# Shaping a nanobody against YtkD

The target is the nucleoside triphosphatase YtkD from Mammaliicoccus, and the sequence used here may be just one domain of it. The site draws on strands, loops and helices, mixing greasy side chains with charged ones.

Target sequence: MRYKDPYGLNVDLEYKERDDVQKAKHVLGIPIYKENYVLTHHKIRGIEFPGGKVEYNETNKEAIERELYEETGAIAKEITFIASYIVHDEIPFDKDVYFIEIDSIEEKDEYYETYGPIIVKNIDDVMEQKKSFLLKDKAILKCVERVNKLGFLK

Starting nanobody: QVQLQESGGGSVQAGGSLKLSCAASGRTSRIALTGWFRQAPGQDREFVATIDEGGGTNYADSVKGRFTISRDNAKNTGYLQMNSLKPEDTAVYYCAAAGPYSPDYGDDFAYWGQGTQVTVSS

Structure prediction before any mutation:
């Protein structure tokens, strides 16, 4: 799927099979706990899906598992690779996207860059003014559609 | 590629108001997020407020209800309206900007202004 983002940049979104190569420099999770989305409240950007950069000494699955815990306290039961996208900027930006089944959510003393987890039944339950621009991203919303079509919520 | 220039700082009595401006020039079409940070002497730089292109805003708890961030896209200028100022608001205020795909929005605002001093006296 190819489209232009709101900044005029070309975006290529590709749906992936679970065992496809995972080499993007950034990761994002779509976490589900008891049929609810688990979001995070980033102190600077607003309410969004958990994610971040892949660090030197970890796989992409390890990166999203770490970011999920840091930002929400959630512990993954299973992490499934579902999509990858690239933004063709001067330095290309890429992201691997995961469906995450949550086992449990720990209450932490500190979440650092976030205020911790936000649990919602529907993405539209988040007030528009509190949504991070990342939560409004077309590629990310298409990945939410893929999670629903794959029947992971059953 | 983006230059940011703050203005509007100064001295004011507690309870007073100031409006800061941040003029952007260069490749401004790539800015997804504009914000204000501040640093008091001997303190770490702290987040104050952000505004994205869709008009979504975020505020530090210490300024909610007193400060309002806004922007004028036609002028490529952001604003911070500061009301009900307190002595603890005394700091150098920095304008900052990030692209939509900057690696980390927290510590990785790519563009920074030089800062403008705000002093609030009792």
């Amino acid at each position: 799927m190819r489209y232009k983002d709101p900044y005029g940049l070309n975006v290529d979104l590709e749906y992936k099979e679970r065992d496809d190569v995972q080499k993007a420099k950034h990761v994002l999770g779509i976490p589900i706990y008891k049929e609810n989305y688990v979001l995070t409240h980033h102190k600077i950007r607003g309410i969004e899906f958990p994610g971040g950069k892949v660090e030197y000494n970890e796989t992409n699955k390890e990166a999203i598992e770490r970011e999920l815990y840091e930002e929400t306290g959630a512990i993954a039961k299973e992490i499934t690779f579902i999509a990858s996208y690239i933004v063709h900027d001067e330095i290309p930006f890429d992201k691997d996207v995961y469906f995450i089944e949550i086992d449990s959510i720990e209450e932490k003393d500190e979440y650092y860059e976030t205020y911790g987890p936000i649990i919602v039944k529907n993405i539209d339950d988040v007030m528009e003014q509190k949504k991070s621009f990342l939560l409004k991203d077309k590629a990310i919303l298409k990945c939410v559609e893929r999670v629903n079509k794959l029947g992971f919520l059953k | 590629q983006v230059q940011l220039q703050e203005s509007g700082g100064g001295s004011v009595q507690a309870g007073g108001s100031l409006k800061l401006s941040c003029a952007a020039s260069g490749r401004t079409s790539r800015i997804a997020l504009t914000g204000w940070f501040r640093q008091a002497p001997g303190q770490d730089r702290e987040f104050v407020a952000t505004i994205d292109e869709g008009g979504g805003t975020n505020y530090a708890d210490s300024v909610k209800g007193r400060f309002t961030i806004s922007r004028d896209n036609a002028k490529n200028t952001g604003y911070l309206q500061m009301n009900s100022l307190k002595p603890e608001d005394t700091a150098v205020y920095y304008c900052a900007a990030a692209g939509p795909y900057s690696p980390d929005y927290g510590d990785d605002f790519a563009y920074w202004g030089q800062g403008t001093q705000v002093t609030v006296s009792s």

Every structure and outcome here is computed, and none is measured. Residues are numbered sequentially along each chain, rather than by an antibody scheme. Each candidate makes one swap in the best nanobody so far, called the parent sequence, and is compared with it. The parent changes only when a candidate improves on it.

## CDR2 and the middle of CDR3

Q: What does p.Asn58Tyr, in CDR2, do?

A: The modelled interface deteriorates sharply. The binder's Asn58 hydrogen-bonds to the backbone of target Ile44 and Arg45 and rests against Ile44. With tyrosine, no reliable binding arrangement emerges, so new contacts cannot be read. A small amide probably meets this loop's backbone in a way that a large ring cannot.

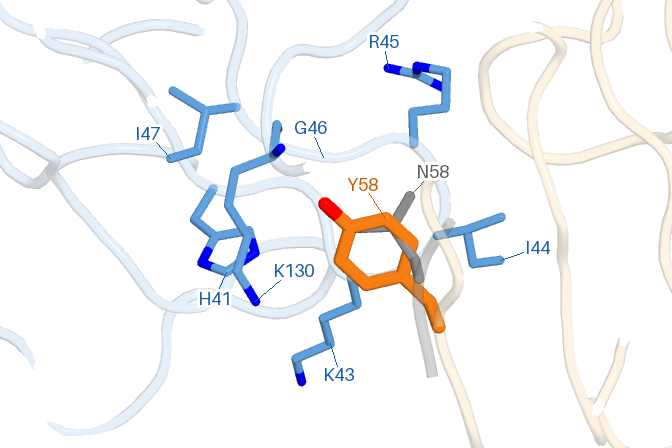
Close-up of p.Asn58Tyr near target Lys43, Ile44 and Arg45, with the old side chain gray, the new one orange and target residues blue. These views use one predicted model apiece and draw its polar contacts as dashes; the text goes by what most predictions agree on, which may be fewer bonds.

Q: How does p.Tyr105Lys fare in CDR3?

A: The modelled interface improves. The tyrosine only grazes target Leu134, whereas lysine forms a salt bridge with target Glu67. Trading an underused ring for a flexible, positive side chain that reaches an acid is the likely gain. This candidate becomes the parent sequence.

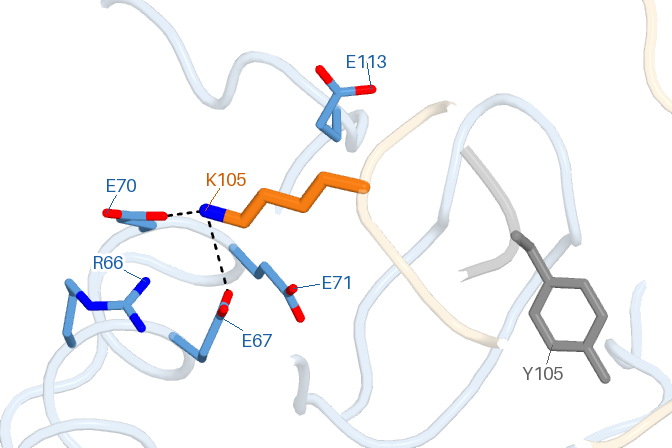
The p.Tyr105Lys swap near target Arg66, Glu67 and Glu70, with the old binder laid onto the new pose.

Q: Two residues earlier, what comes of p.Pro103Tyr?

A: A large deterioration of the modelled interface. Proline brushes target Arg45, while tyrosine leans on target Leu134, and the binder's Asn58 gains a hydrogen bond to target His41. These additions do not explain the loss; the loop may accommodate a bulky ring poorly.

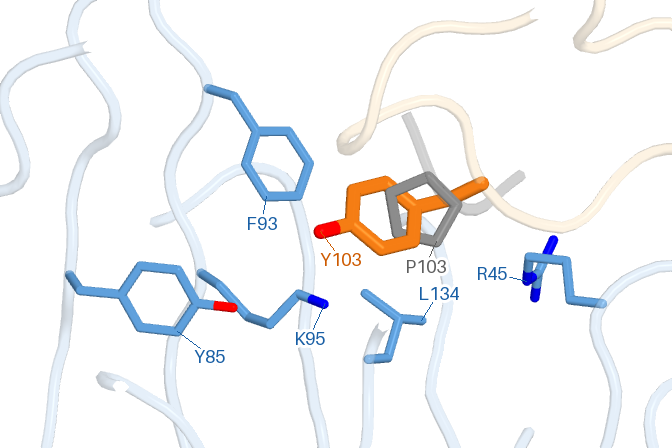
Close-up of p.Pro103Tyr with target Arg45, Phe93 and Leu134.

Q: Back in CDR2, what about p.Gly56Leu?

A: The modelled interface deteriorates badly. Glycine just skims target Gln129, and leucine lies against both Gln129 and Lys130. The binder's Thr50 and Asp104 also gain packing with target Ile44 and Lys53, respectively. More contact is evidently not enough. Glycine allows backbone angles that leucine resists, and this turn may need them.

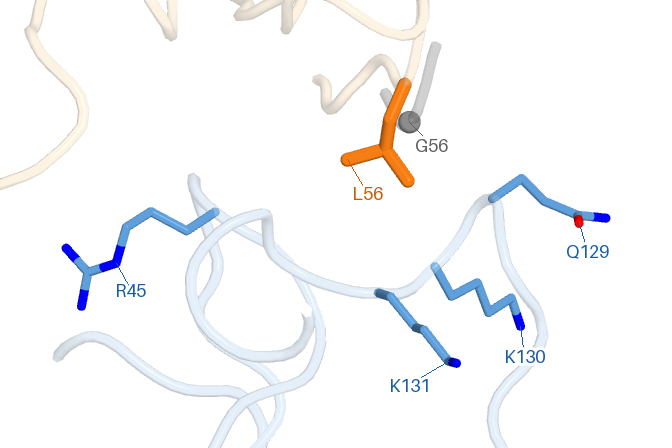
Close-up of p.Gly56Leu with target Gln129, Lys130 and Lys131.

Q: And the nearby p.Gly54Leu?

A: Here too, the modelled interface deteriorates greatly. A faint touch on target Lys136 becomes real packing, and the binder's Asp52 gains a salt bridge to that lysine. Neither accounts for the result, so the suspected cost is again strain in a glycine-rich turn.

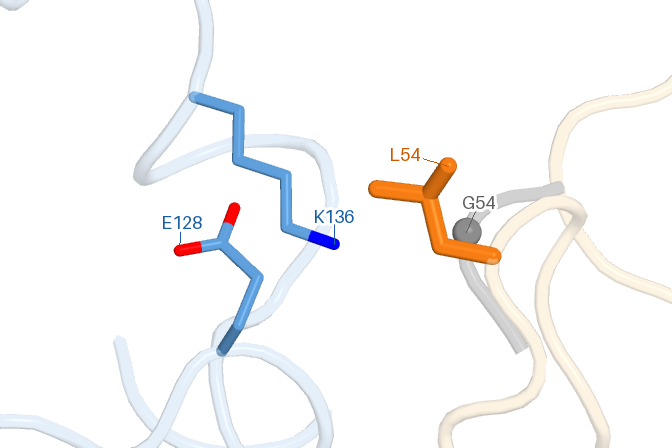
Close-up of p.Gly54Leu with target Glu128 and Lys136.

## Along CDR3

Q: What happens with p.Pro103Glu?

A: The modelled interface deteriorates, though less than with tyrosine. Like proline, glutamate only brushes target Arg45, adding a light touch on target Phe93. Elsewhere, the binder's Phe47 and Thr50 settle against target Lys43 and Ile44. The long acid finds no salt bridge, which may leave its charge poorly compensated.

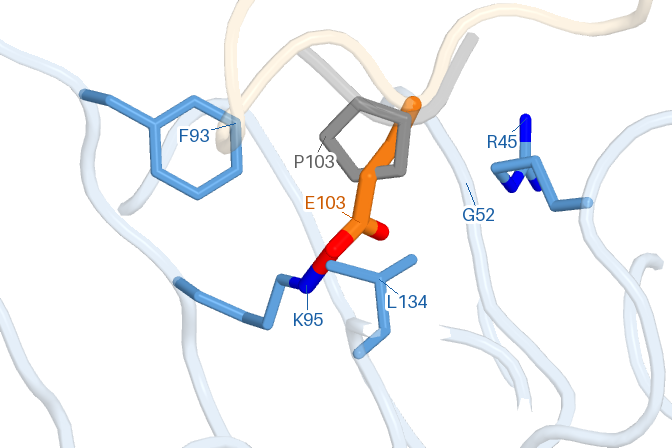
Close-up of p.Pro103Glu with target Arg45, Phe93 and Lys95.

Q: Next door, how does p.Asp104Trp turn out?

A: It brings a steep deterioration in the modelled interface. The binder's Asp104 hydrogen-bonds through its backbone to target Arg45, while tryptophan keeps no lasting contact with the target. Since a backbone bond disappears, the swap plausibly disturbs the shape of the loop.

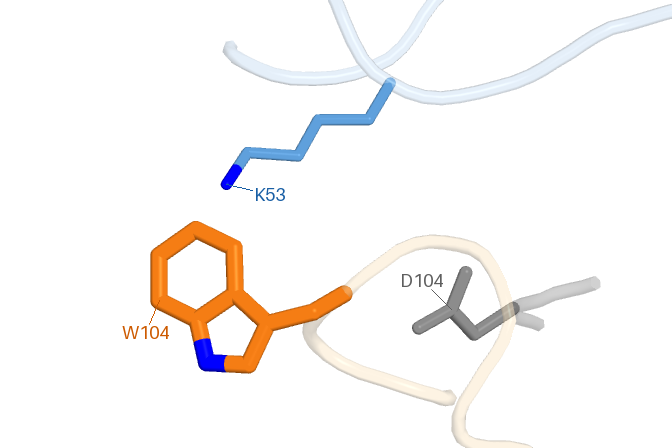
The p.Asp104Trp swap near target Lys53, with the old binder laid onto the new pose.

Q: What is the effect of p.Gly106Asp?

A: The modelled interface deteriorates. Glycine sits at the edge of contact with target Glu113, and aspartate makes no stable contact at all. The contacts explain little, although an added acid near a glutamate, or lost backbone freedom, could be responsible.

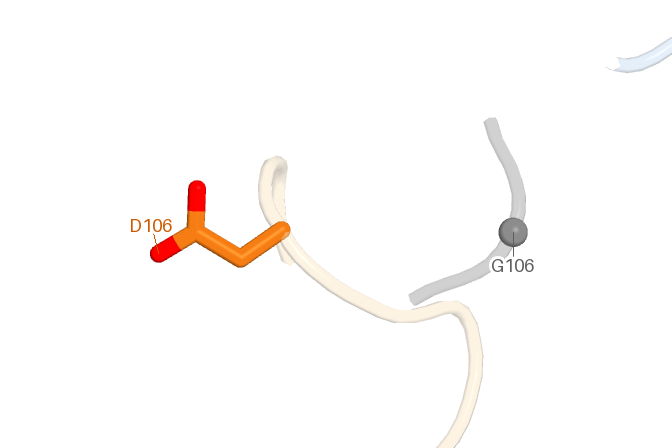
The p.Gly106Asp swap, with the old binder laid onto the new pose and no target residue close enough to be drawn.

## The surface around the target's Tyr7 and Asp89

Q: Where does p.Pro100Ser, in CDR3, lead?

A: To a deterioration of the modelled interface. Both residues rest against target Tyr7, but the parent's salt bridge from binder Arg27 to target Glu90 disappears. Proline's rigid, nonpolar ring probably suits an aromatic face better than serine does, and may steady the loop too.

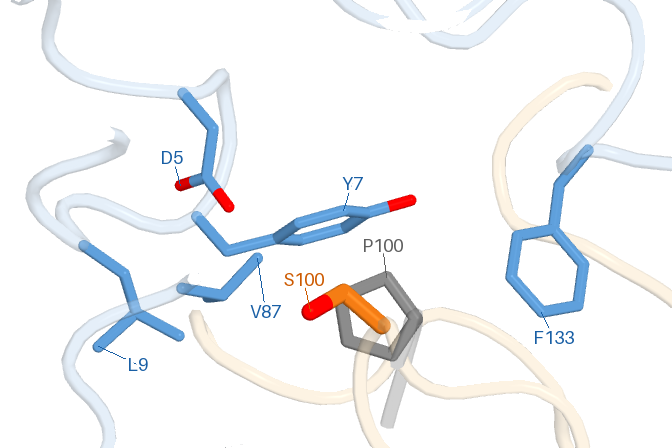
Close-up of p.Pro100Ser with target Tyr7, Leu9 and Phe133.

Q: What follows from p.Tyr101Asp, one position along?

A: The modelled interface deteriorates. Tyrosine hydrogen-bonds to target Asp5 and nestles against target Leu9, Val87 and Phe93. Aspartate keeps only Phe93 and puts its negative charge close to target Asp89. This greasy patch bordered by acids seems a poor home for a short acid.

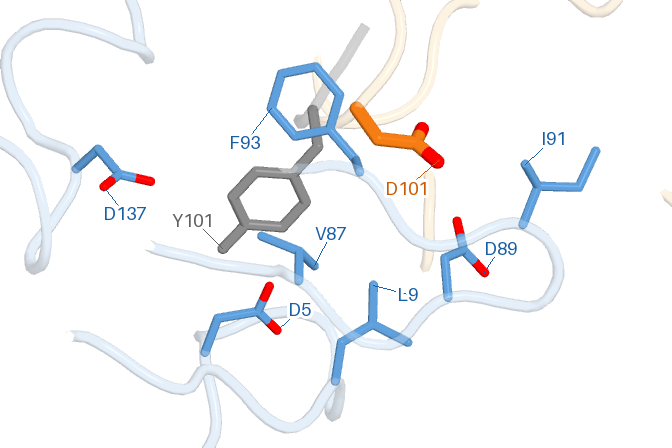
Close-up of p.Tyr101Asp with target Asp5, Leu9, Val87, Asp89 and Phe93.

Q: In CDR1, how does p.Arg30Tyr do?

A: With this swap the modelled interface deteriorates. Arginine lies along target Leu9 and forms a salt bridge with target Asp89. Tyrosine still touches and hydrogen-bonds to Asp89, but the charge pairing and the Leu9 contact go, as does the bridge from binder Arg27 to target Glu90. A neutral hydroxyl appears to be an incomplete substitute for positive charge here.

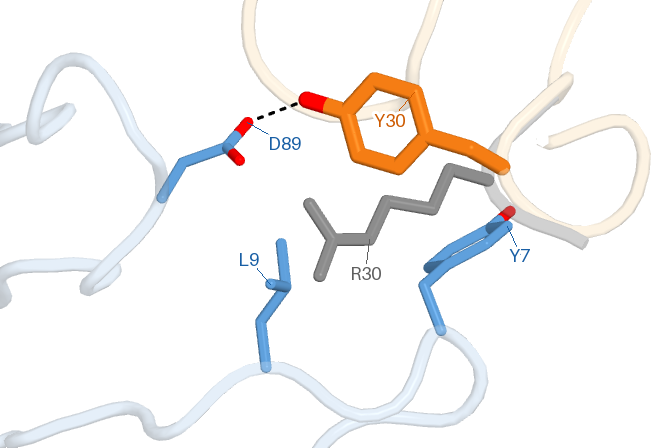
Close-up of p.Arg30Tyr with target Tyr7, Leu9 and Asp89.

Q: What does p.Tyr101Phe do in CDR3?

A: The modelled interface deteriorates, and the pose shifts. Without the hydroxyl, the bond to target Asp5 is gone, and the ring merely grazes target Phe93 and Phe133. The binder gains contacts from Thr50 to target Ile44 and from Pro100 to target Leu9, plus a backbone hydrogen bond from Pro103 to target Arg45, without making up the loss. The hydroxyl likely holds the ring in its patch.

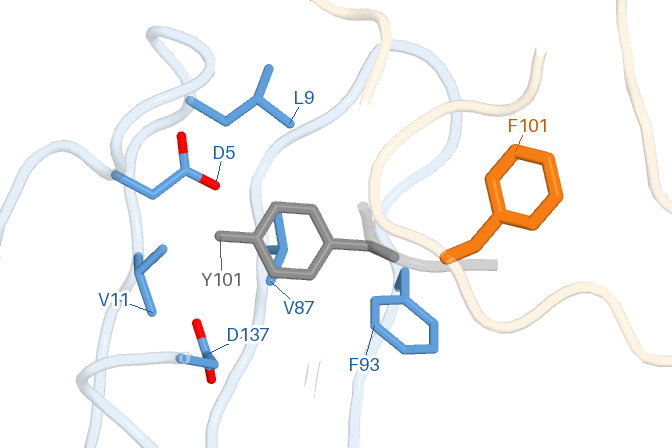
Close-up of p.Tyr101Phe with target Asp5, Leu9, Val87 and Phe93.

## Around the target's Arg45 and Phe133

Q: How does CDR2 respond to p.Asp52Thr?

A: The modelled interface deteriorates severely. Aspartate lightly touches target Lys131, Ser132, Phe133 and Lys136, while threonine holds no persistent contact. Such light touches hardly explain so large a loss. The acid may matter by complementing the nearby lysines or by organizing CDR2.

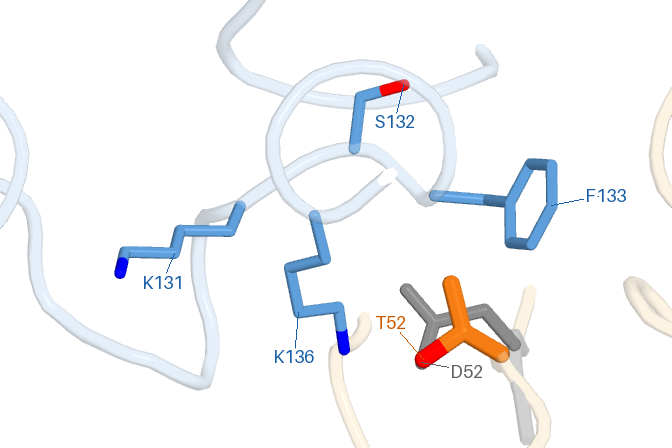
Close-up of p.Asp52Thr with target Lys131, Ser132, Phe133 and Lys136.

Q: Returning to CDR3, what about p.Asp104Tyr?

A: Deterioration of the modelled interface is large. The backbone hydrogen bond to target Arg45 survives this time, so losing it cannot be the common cause for tyrosine and tryptophan. Both replace a small acid with a big neutral ring near target Lys53, suggesting that size, charge or both matter.

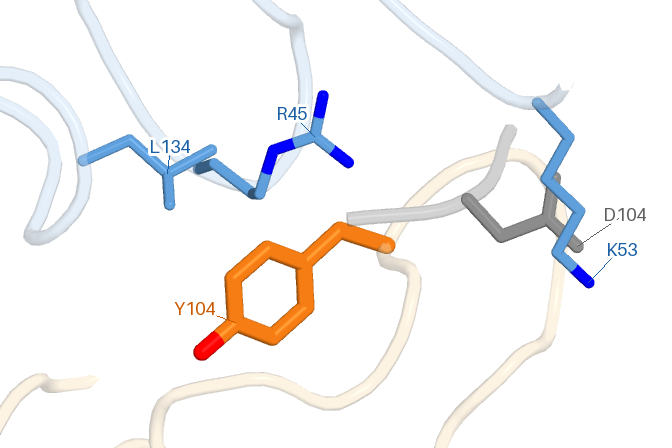
Close-up of p.Asp104Tyr with target Arg45, Lys53 and Leu134.

Q: What results from p.Asp108Glu, later in the loop?

A: The modelled interface deteriorates. Both acids form a salt bridge with target Arg45, so the contacts offer no clear reason. Glutamate's extra methylene may give poorer geometry or leave more motion to restrain.

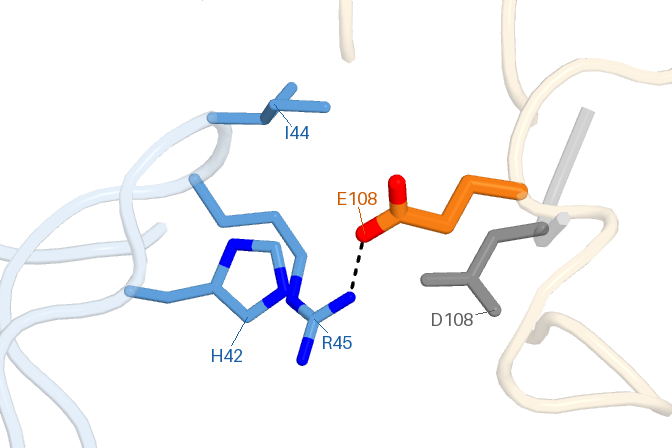
Close-up of p.Asp108Glu with target His42, Ile44 and Arg45.

Q: At the base of CDR3, what does p.Ala98Met do?

A: The modelled interface improves. Alanine has no regular contact with the target, but methionine reaches target Phe133. Around target Tyr7, the binder's Arg30 gains packing while its Glu53 loses a hydrogen bond. A flexible, nonpolar chain fitting against an aromatic ring is the likely benefit. This becomes the parent sequence, with Lys105 retained.

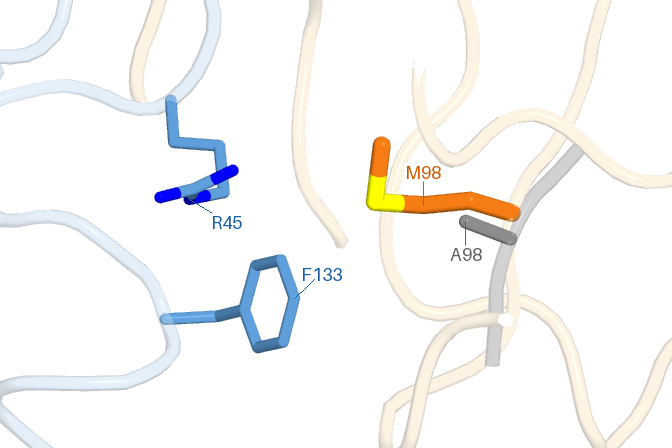
Close-up of p.Ala98Met with target Arg45 and Phe133.

Q: How does p.Pro103Asp fare in CDR3?

A: The modelled interface is essentially unchanged, and the parent sequence stays. In this parent, proline has no consistent target contact. Aspartate hydrogen-bonds to target His26, and binder Phe47 meets target Lys43, but binder Lys105 comes near the like-charged target Arg66. These effects may cancel. Proline is thus replaceable, and a short side chain may fit better than glutamate or tyrosine, though those were tested in an earlier parent.

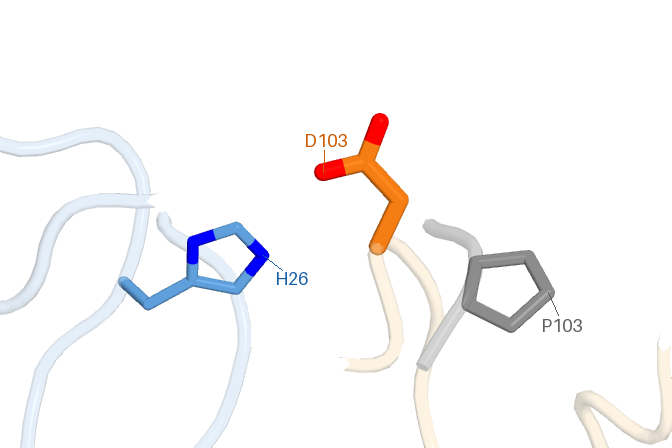
Close-up of p.Pro103Asp with target His26.

## The whole complex

The best design overall is p.Ala98Met/p.Tyr105Lys. Its modelled interface improves greatly on the start and is confidently predicted.

Final nanobody: QVQLQESGGGSVQAGGSLKLSCAASGRTSRIALTGWFRQAPGQDREFVATIDEGGGTNYADSVKGRFTISRDNAKNTGYLQMNSLKPEDTAVYYCAAMGPYSPDKGDDFAYWGQGTQVTVSS

Met98 rests on target Phe133 in this model. The bridge from Lys105 to target Glu67 is not among the final contacts, so that explanation for the lysine's benefit remains tentative.

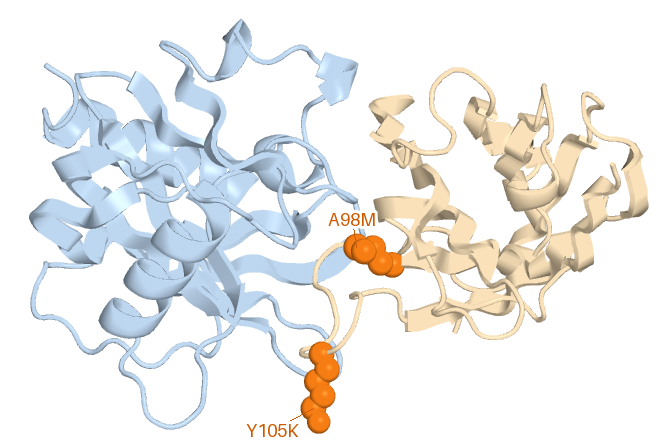
The whole final complex, with the target pale blue, the binder pale orange and the side chains that differ from the start as orange spheres.

## What YtkD wants from a binder

The predictions favor nonpolar cover for the target's exposed rings: binder Met98, Ala32 and Leu33 against Phe133, and Pro100 and Ala32 against Tyr7. Position 101 does best with tyrosine, whose ring meets target Leu9, Val87 and Phe93 while its hydroxyl reaches Asp5.

At the target's Ile44 loop, the model pairs small polar side chains, binder Asn58 and Thr50, with the backbone, while Phe47 and Phe109 cover the isoleucine. The last three positions are untested, as are 32 and 33.

The favored charges are binder Arg30 opposite target Asp89, short acids at 52 and 108 opposite target Lys136 and Arg45, aspartate at 104, and lysine rather than tyrosine at 105.

The predictions argue against big rings at binder positions 58, 103 and 104, leucine in place of Gly54 or Gly56, aspartate at 101 or 106, and glutamate at 103 or 108. Extra contacts alone are a poor guide on this surface, where the shape of the loops appears to matter as much as what they touch.